Student: How does an antibody grip a surface crowded with lysines and arginines, whose long side chains are charged at the tip but greasy along the stem? Our target is the archaeal 50S ribosomal protein L38e.

Its sequence is: MPREIFSTEEFLKLAENAYHCRVKRTKDTVKLKLRTKKILYTYKTDPSAAEQLIKQINCDIIEL

The starting Fv, numbered sequentially along each chain, is: VH: QVQLQESGPGLVKPSETLSLTCTVSGGFDEGRYIRYTWIRQSPGKGLEWIGHIDNDGDTDYNPSLKSRLTISIDTSKTQFSLKLSSVTAADTAIYYCVRVEDAVMEIIWGQGTMVTVSS VL: DIQMTQSPSSLSASVGDRVTITCQASQDIDDDFNWYQQKPGKAPKLLIYDADNLQTGVPSRFSGSGSGTDFTFTISSLQPEDIATYFCQHYYDAPKAFGGGTKVEIK

Here is the predicted structure of the unmutated complex.
Amino acid sequence: MPREIFSTEEFLKLAENAYHCRVKRTKDTVKLKLRTKKILYTYKTDPSAAEQLIKQINCDIIEL
Amino acid sequence: QVQLQESGPGLVKPSETLSLTCTVSGGFDEGRYIRYTWIRQSPGKGLEWIGHIDNDGDTDYNPSLKSRLTISIDTSKTQFSLKLSSVTAADTAIYYCVRVEDAVMEIIWGQGTMVTVSS
Amino acid sequence: DIQMTQSPSSLSASVGDRVTITCQASQDIDDDFNWYQQKPGKAPKLLIYDADNLQTGVPSRFSGSGSGTDFTFTISSLQPEDIATYFCQHYYDAPKAFGGGTKVEIK
Repeated sequence: MPREIFSTEEFLKLAENAYHCRVKRTKDTVKLKLRTKKILYTYKTDPSAAEQLIKQINCDIIEL
Repeated sequence: QVQLQESGPGLVKPSETLSLTCTVSGGFDEGRYIRYTWIRQSPGKGLEWIGHIDNDGDTDYNPSLKSRLTISIDTSKTQFSLKLSSVTAADTAIYYCVRVEDAVMEIIWGQGTMVTVSS
Repeated sequence: DIQMTQSPSSLSASVGDRVTITCQASQDIDDDFNWYQQKPGKAPKLLIYDADNLQTGVPSRFSGSGSGTDFTFTISSLQPEDIATYFCQHYYDAPKAFGGGTKVEIK
């Protein structure tokens, strides 16, 4: 099963069952890491898109 | 402060079942996702992840050990356990219990217990 | 299964030296990767998580870098208390796997 997420639609679907989302900010990229029971899924996006996605999910948000 | 302590026999005969218990002082955590993990260390194979059981009782096992392995949790005693059947000399190692909360990367290790498989 | 190849297996350096240890993953693991320190007779201790994040209470002379397949651990100025074996680990998928370790000694 792929660990890297490629779309916002896929990210939001997986986030419904995530225990938390870890947010790792690098220079121009934000990594959103969704913890499910077996897989840590990673979505890479830009800061503005990340901010919008964070507002839409209900799991705990952990800023790294 | 949470502390982990392994207990069980230090010597196990070949073909028998290795059985270890980890006691979690300070209890099991509420409202956090935790994996109660077993890891072993031997001179020949180094550090090897065995598997874990989470707060909900769901397990994930190293495929190389899965057919011989059971990890269980007893919330009333604040313990989790390891059973490894049909042991051989290759199972001789220091066994660690480990509490993993990867949301905040809090990883707490027991001190380890030596298990020798010998006649 | 993902293999972690750690090098060197041992090294000897003087107090104050810069020490570098590397790990290679057999496939892209992004930064799902940790560094541990193990002193003799003790359990491993997490030093660096997610490739480059220093764990709370760990001295700033320790650092990590990398993403994908190539990872580097650095001690900027080796201290006597840093005598230990250092391990890398991925947590990308099951089974989680450790590198073979690097034993660091003082000359």

Tutor: The starting design meets those charges mostly with aspartates. Every structure and effect on binding here comes from computer prediction, not measurement.

Student: What about heavy-chain Arg35 to Glu, with light-chain Tyr92 to Trp?

Tutor: The arginine sits near the target's own Arg35, and the tyrosine lies against target Arg3. In silico, the variant ties with the parent sequence. Glu35 hardly reaches the target, so removing the repulsion apparently gains little, while Trp92 keeps the packing and backbone hydrogen bond.

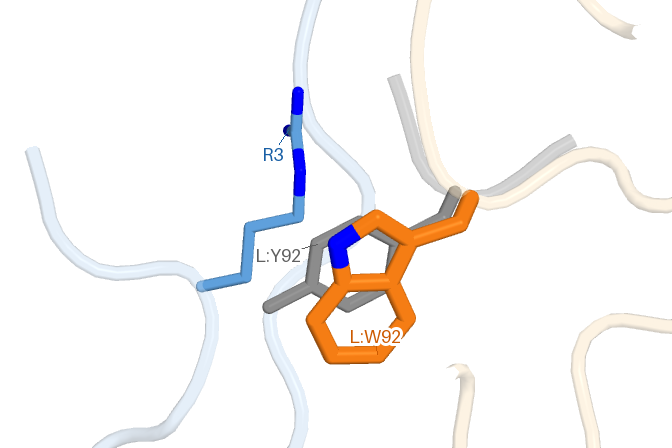
Light-chain Tyr92 to Trp beside target Arg3, with the old side chain gray, the new one orange and the target blue. In every panel, a dashed line is a polar contact in that particular model; the discussion ignores those that don't recur across predictions.

Student: And heavy-chain Tyr33 to Met, with Arg35 to Gly?

Tutor: Besides that same arginine, this replaces a ring that rests on target Tyr19 and Arg35 and hydrogen-bonds to the Lys37 backbone. The prediction is essentially unchanged. Gly35 makes no lasting contact, but Met33 covers all three target residues, suggesting that nonpolar bulk can suffice.

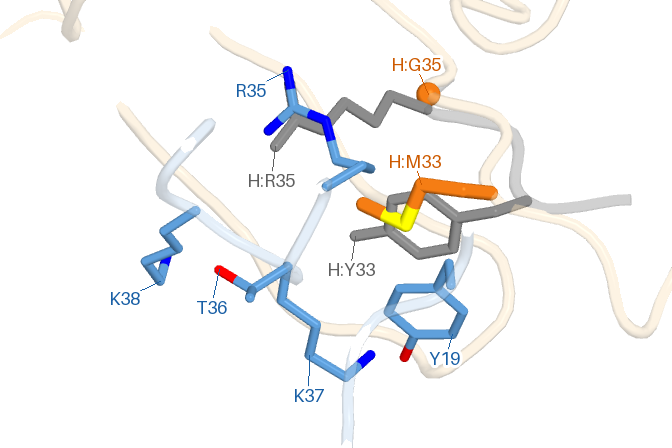
Heavy-chain Tyr33 to Met and Arg35 to Gly near target Tyr19, Arg35 and Lys37.

Student: Heavy-chain Asp58 to Pro, with light-chain Asp52 to His?

Tutor: These aspartates pair with target Lys37 and Lys24, respectively. The variant underperforms in silico. No reliable pose emerges, so lost charge pairing or a proline-strained loop are only guesses.

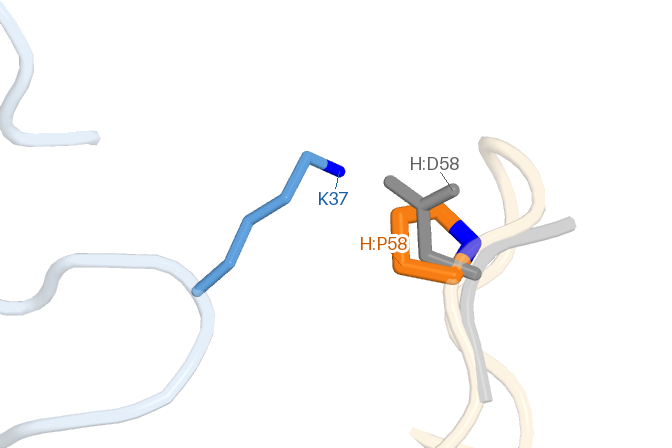
Heavy-chain Asp58 to Pro near target Lys37, with the variant overlaid on the earlier pose.

Student: Suppose light-chain Asp30 and Tyr91 both go to Trp.

Tutor: Asp30 pairs with target Lys31 and Lys44; Tyr91 hydrogen-bonds to Arg22 and leans on Leu40. The computed result is about even. The pose shifts, Trp91 disengages, and Trp30 settles on target Pro2, Arg3 and Glu4, perhaps compensating.

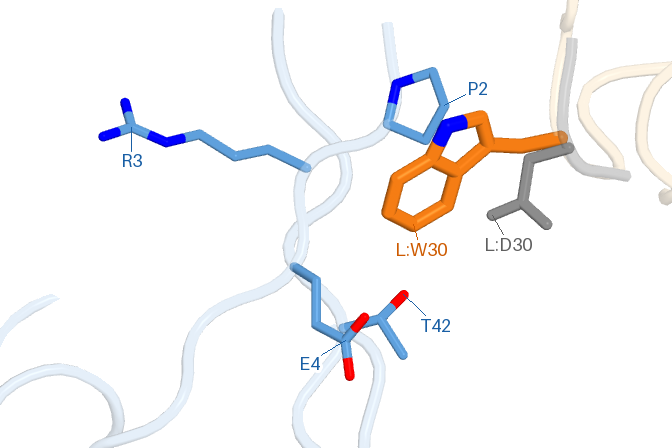
Light-chain Asp30 to Trp near target Pro2, Arg3 and Glu4, with the old binder overlaid on the new pose.

Student: How about heavy-chain Thr59 to Ser, with light-chain Asp31 to Tyr?

Tutor: Thr59 grazes target Lys38, while Asp31 bridges Lys24, Lys31 and Lys33. This one matches the parent sequence in silico. Ser59 remains marginal, and Tyr31 lies along those lysines and Leu64, so packing may substitute for charge.

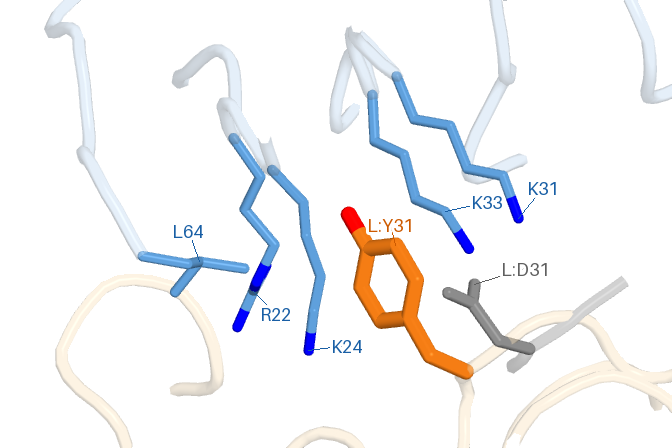
Light-chain Asp31 to Tyr among target Lys24, Lys31, Lys33 and Leu64.

Student: And light-chain Asp31 to Tyr, paired with heavy-chain Arg35 to Tyr?

Tutor: That removes the same lysine bridges and the like charge near target Arg35. The prediction barely moves. Tyr35 only brushes the target, while Tyr31 packs on Lys24, Lys33 and Leu64. In both Tyr31 variants, light-chain Asp30 picks up Lys33, possibly cushioning the loss.

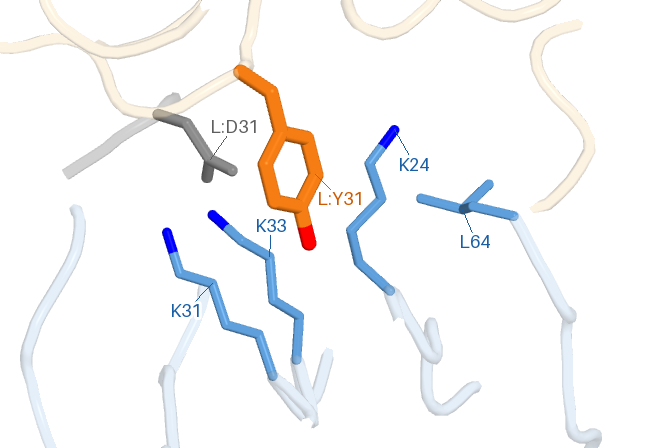
Light-chain Asp31 to Tyr beside target Lys24, Lys33 and Leu64.

Student: What of heavy-chain Val100 to Thr, with light-chain Asp32 to Tyr?

Tutor: Val100 has no lasting target contact, and Asp32 pairs with Lys33. The variant outperforms by a wide margin in silico and becomes the parent sequence. Tyr32 packs against target Arg3 and Leu40 and hydrogen-bonds to Thr42 and the Leu40 backbone, while light-chain Asp50 takes over Lys33. Thr100 stays out of contact, so the tyrosine is the likelier cause, though neither replacement appears alone.

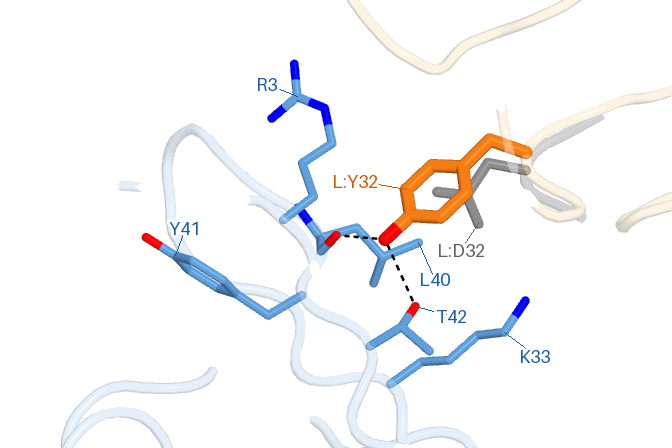
Light-chain Asp32 to Tyr near target Arg3, Lys33, Leu40 and Thr42.

Student: Then heavy-chain Glu30 to Lys, with light-chain Asn53 to Ile?

Tutor: Glu30 is off the interface, and Asn53 skims target Lys24 and Leu64. This pair outperforms in silico, and both replacements carry forward. Lys30 also stays clear, whereas Ile53 packs against both target residues, plausibly because it suits a lysine stem beside a leucine.

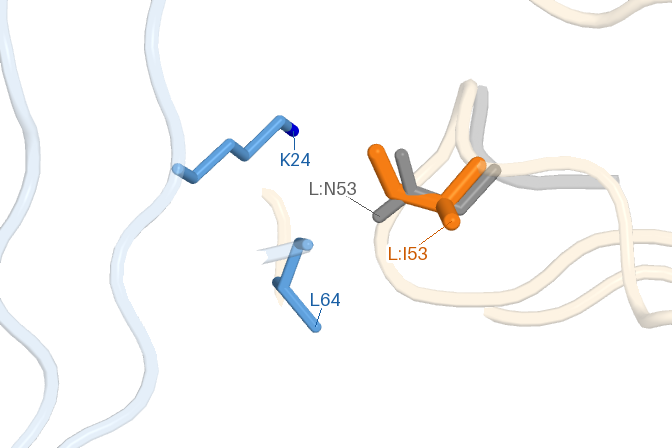
Light-chain Asn53 to Ile beside target Lys24 and Leu64.

Student: Heavy-chain Asp102 to Gln, with light-chain Tyr32 to Ile?

Tutor: Asp102 forms a salt bridge with target Arg35 and hydrogen bonds with His20 and, through backbone, Arg22. Tyr32 holds Arg3, Leu40 and Thr42. In silico, the variant underperforms. Gln102 only skims its neighbors, and Ile32 packs on Pro2 and Leu40 without hydrogen bonds. Either loss could be responsible.

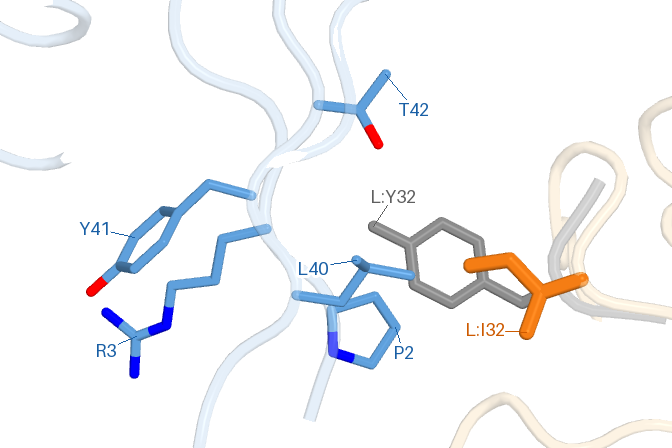
Light-chain Tyr32 to Ile near target Pro2, Arg3, Leu40 and Thr42.

Student: What if heavy-chain Tyr33 goes to Asp and Arg35 to Glu?

Tutor: Tyr33 covers target Tyr19, Arg35 and Lys37, and the arginine still faces a like charge. The variant underperforms badly in silico. Asp33 keeps Tyr19 and hydrogen-bonds to His20 but abandons the basic residues; Glu35 makes no stable contact. Since Glu35 and Met33 were each tolerated earlier, lost bulk at position 33 is the likely problem.

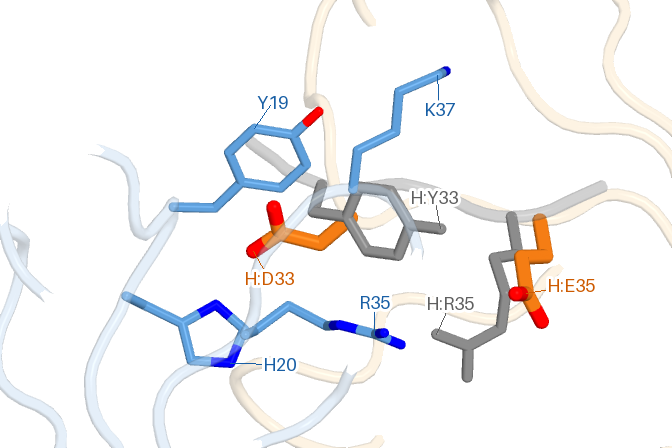
Heavy-chain Tyr33 to Asp and Arg35 to Glu near target Tyr19, His20, Arg35 and Lys37.

Student: And heavy-chain Asp58 to Glu, with light-chain Tyr92 to Asn?

Tutor: Asp58 pairs with target Lys37, and Tyr92 engages Arg3. The variant holds level in silico. Glu58 rests on Lys38 instead, and Asn92 just reaches Pro2, so neither original contact seems essential.

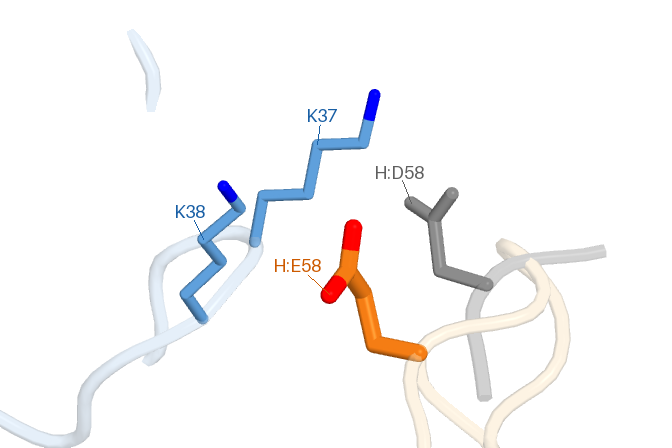
Heavy-chain Asp58 to Glu near target Lys37 and Lys38.

Student: Heavy-chain Asp102 to Gln, now with light-chain Tyr91 to Lys?

Tutor: Asp102 ties together target His20, Arg22 and Arg35, while Tyr91 touches Arg22 and Leu40. The variant heavily underperforms in silico. Gln102 merely grazes Arg35, and Lys91 finds no partner. Removing an acid and adding a base probably suits this positive patch poorly.

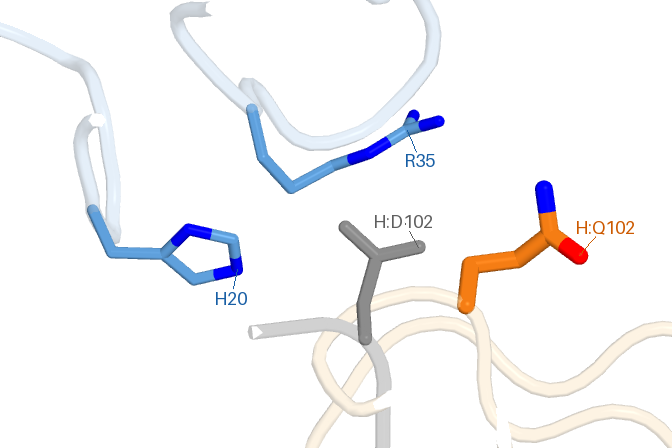
Heavy-chain Asp102 to Gln near target His20 and Arg35.

Student: What about heavy-chain Ala103 to Arg, with light-chain Ala94 to Val?

Tutor: Ala103 sits against target His20 and Ile62; Ala94 has no regular contact. The variant outperforms in silico and is the new parent sequence. Arg103 keeps that packing, adds a backbone hydrogen bond to Arg22, and forms a salt bridge with target Asp60. Val94 stays uninvolved, so reaching this rare acid probably explains the gain.

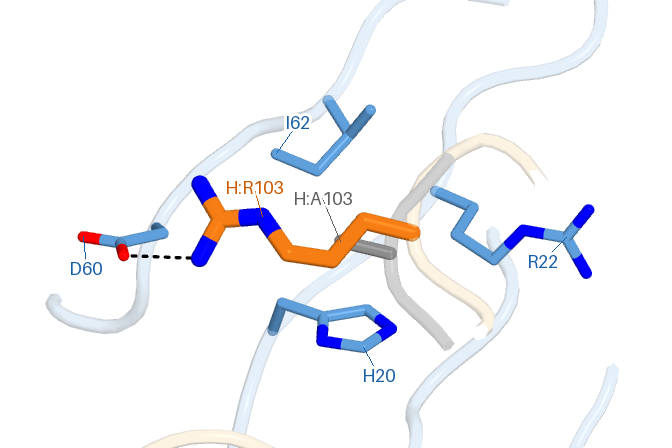
Heavy-chain Ala103 to Arg among target His20, Arg22, Asp60 and Ile62.

Student: Then heavy-chain Arg103 to His, with light-chain Asp52 to Thr?

Tutor: Those residues pair with target Asp60 and Lys24, respectively. In silico, the variant underperforms sharply. His103 moves over to target Arg35 and Lys37, and Thr52 scarcely meets Lys24. Both salt bridges vanish, and either may matter.

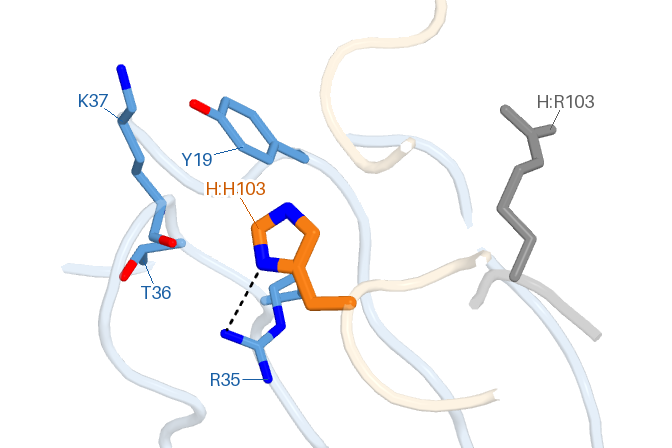
Heavy-chain Arg103 to His near target Arg35 and Lys37, with the old binder overlaid on the new pose.

Student: Light-chain Tyr32 to Ser and Asp93 to Tyr?

Tutor: Tyr32 grips target Leu40 and Thr42, and Asp93 now pairs with Arg3. The combination underperforms in silico. Tyr93 moves onto Met1, Ser32 loses contact, and light-chain Tyr91 lets go too. Serine has a hydroxyl but presumably lacks the reach.

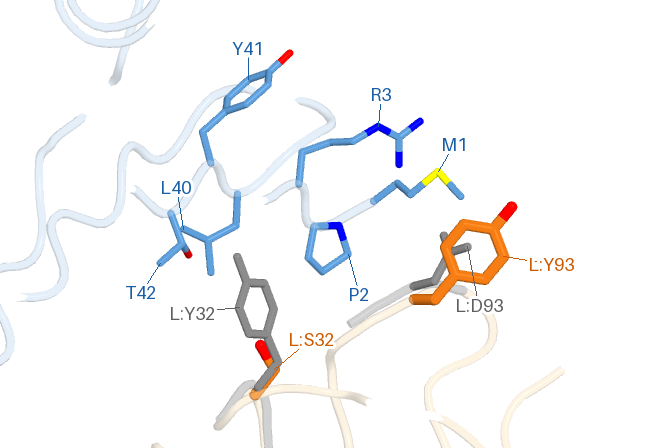
Light-chain Tyr32 to Ser and Asp93 to Tyr near target Met1, Arg3, Leu40 and Thr42.

Student: Heavy-chain Thr59 to Ala and Arg103 to Pro?

Tutor: Thr59 brushes target Lys38, while Arg103 spans His20, Arg22, Asp60 and Ile62. This variant underperforms by far in silico. Ala59 loses touch, and Pro103 retains only His20. Proline offers neither a charge nor a backbone NH, and may also distort the loop, since heavy-chain Asp102 loses hydrogen bonds.

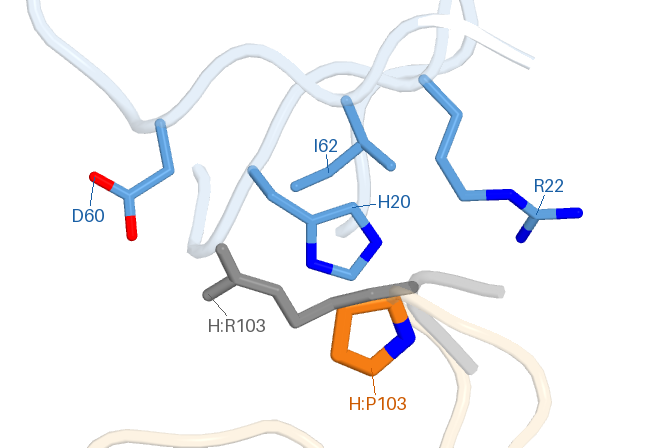
Heavy-chain Arg103 to Pro near target His20, Arg22, Asp60 and Ile62.

Student: How about heavy-chain Gly31 to Val, with light-chain Asp50 to Trp?

Tutor: Gly31 is just within reach of target Tyr19, and Asp50 bridges Arg22 and Lys33. The variant underperforms the parent sequence in silico. Val31 stays peripheral, and Trp50 packs on Arg22, Ile62 and Leu64, but heavy-chain Asp102 loses its polar contacts. The new packing apparently cannot repay the disrupted network.

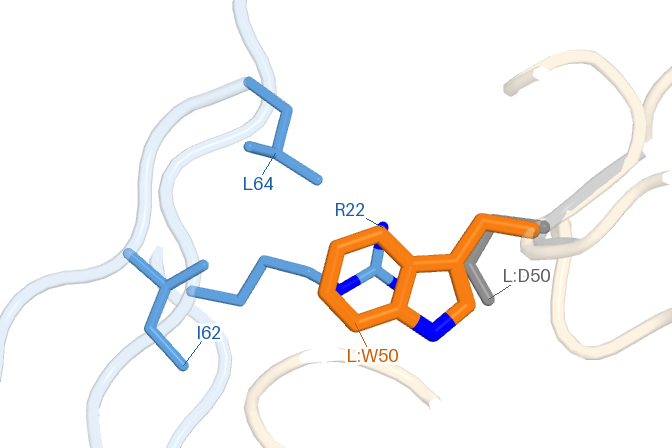
Light-chain Asp50 to Trp near target Arg22, Ile62 and Leu64, with the old binder overlaid on the new pose.

Student: And heavy-chain Asp56 to Gly, with Arg103 to Ala?

Tutor: Asp56 pairs with target Lys37, and Arg103 with Asp60. The variant underperforms severely in silico. Gly56 hardly meets Lys37, while Ala103 keeps His20, Ile62 and the backbone bond to Arg22 but cannot reach Asp60. That supports a role for the arginine's charge, though Gly56 may share the blame.

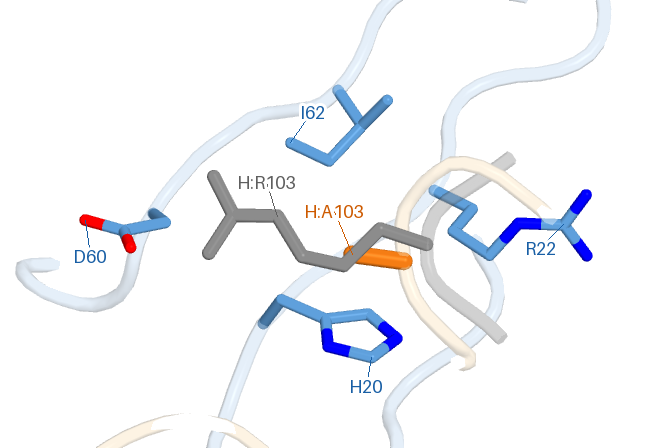
Heavy-chain Arg103 to Ala near target His20, Arg22, Asp60 and Ile62.

Student: Which design comes out best overall?

Tutor: The one carrying heavy-chain Lys30, Thr100 and Arg103 with light-chain Tyr32, Ile53 and Val94. It far outperforms the start in silico, with a confidently predicted interface.

Its sequence is: VH: QVQLQESGPGLVKPSETLSLTCTVSGGFDKGRYIRYTWIRQSPGKGLEWIGHIDNDGDTDYNPSLKSRLTISIDTSKTQFSLKLSSVTAADTAIYYCVRTEDRVMEIIWGQGTMVTVSS VL: DIQMTQSPSSLSASVGDRVTITCQASQDIDDYFNWYQQKPGKAPKLLIYDADILQTGVPSRFSGSGSGTDFTFTISSLQPEDIATYFCQHYYDVPKAFGGGTKVEIK

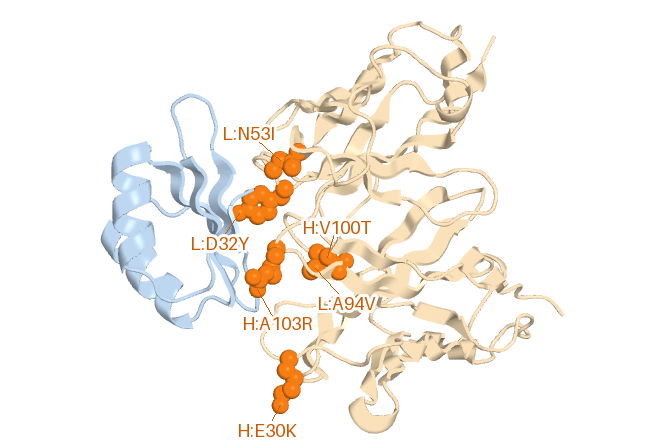
The final complex, with the target pale blue, the binder pale orange and side chains that differ from the start as orange spheres.

Student: So what does this target want from a binder?

Tutor: The predictions favor acids combined with well-placed packing, although paired replacements leave individual credit uncertain. On the heavy chain, they favor Asp102 by target His20 and Arg35, Arg103 reaching target Asp60, a bulky uncharged residue at 33, and acids around target Lys37. On the light chain, they favor Tyr32 against target Leu40 and Thr42, Ile53 over Lys24 and Leu64, and aspartates at 50 and 52 for Arg22, Lys33 and Lys24. Heavy-chain 35 and light-chain 31 and 92 look tolerant.

They argue against shrinking heavy-chain Arg103 or light-chain Tyr32, neutralizing heavy-chain Asp102, putting lysine at light-chain 91, or introducing prolines at the contacts. Even on this basic surface, an added acid looks like a poor trade when it displaces good packing.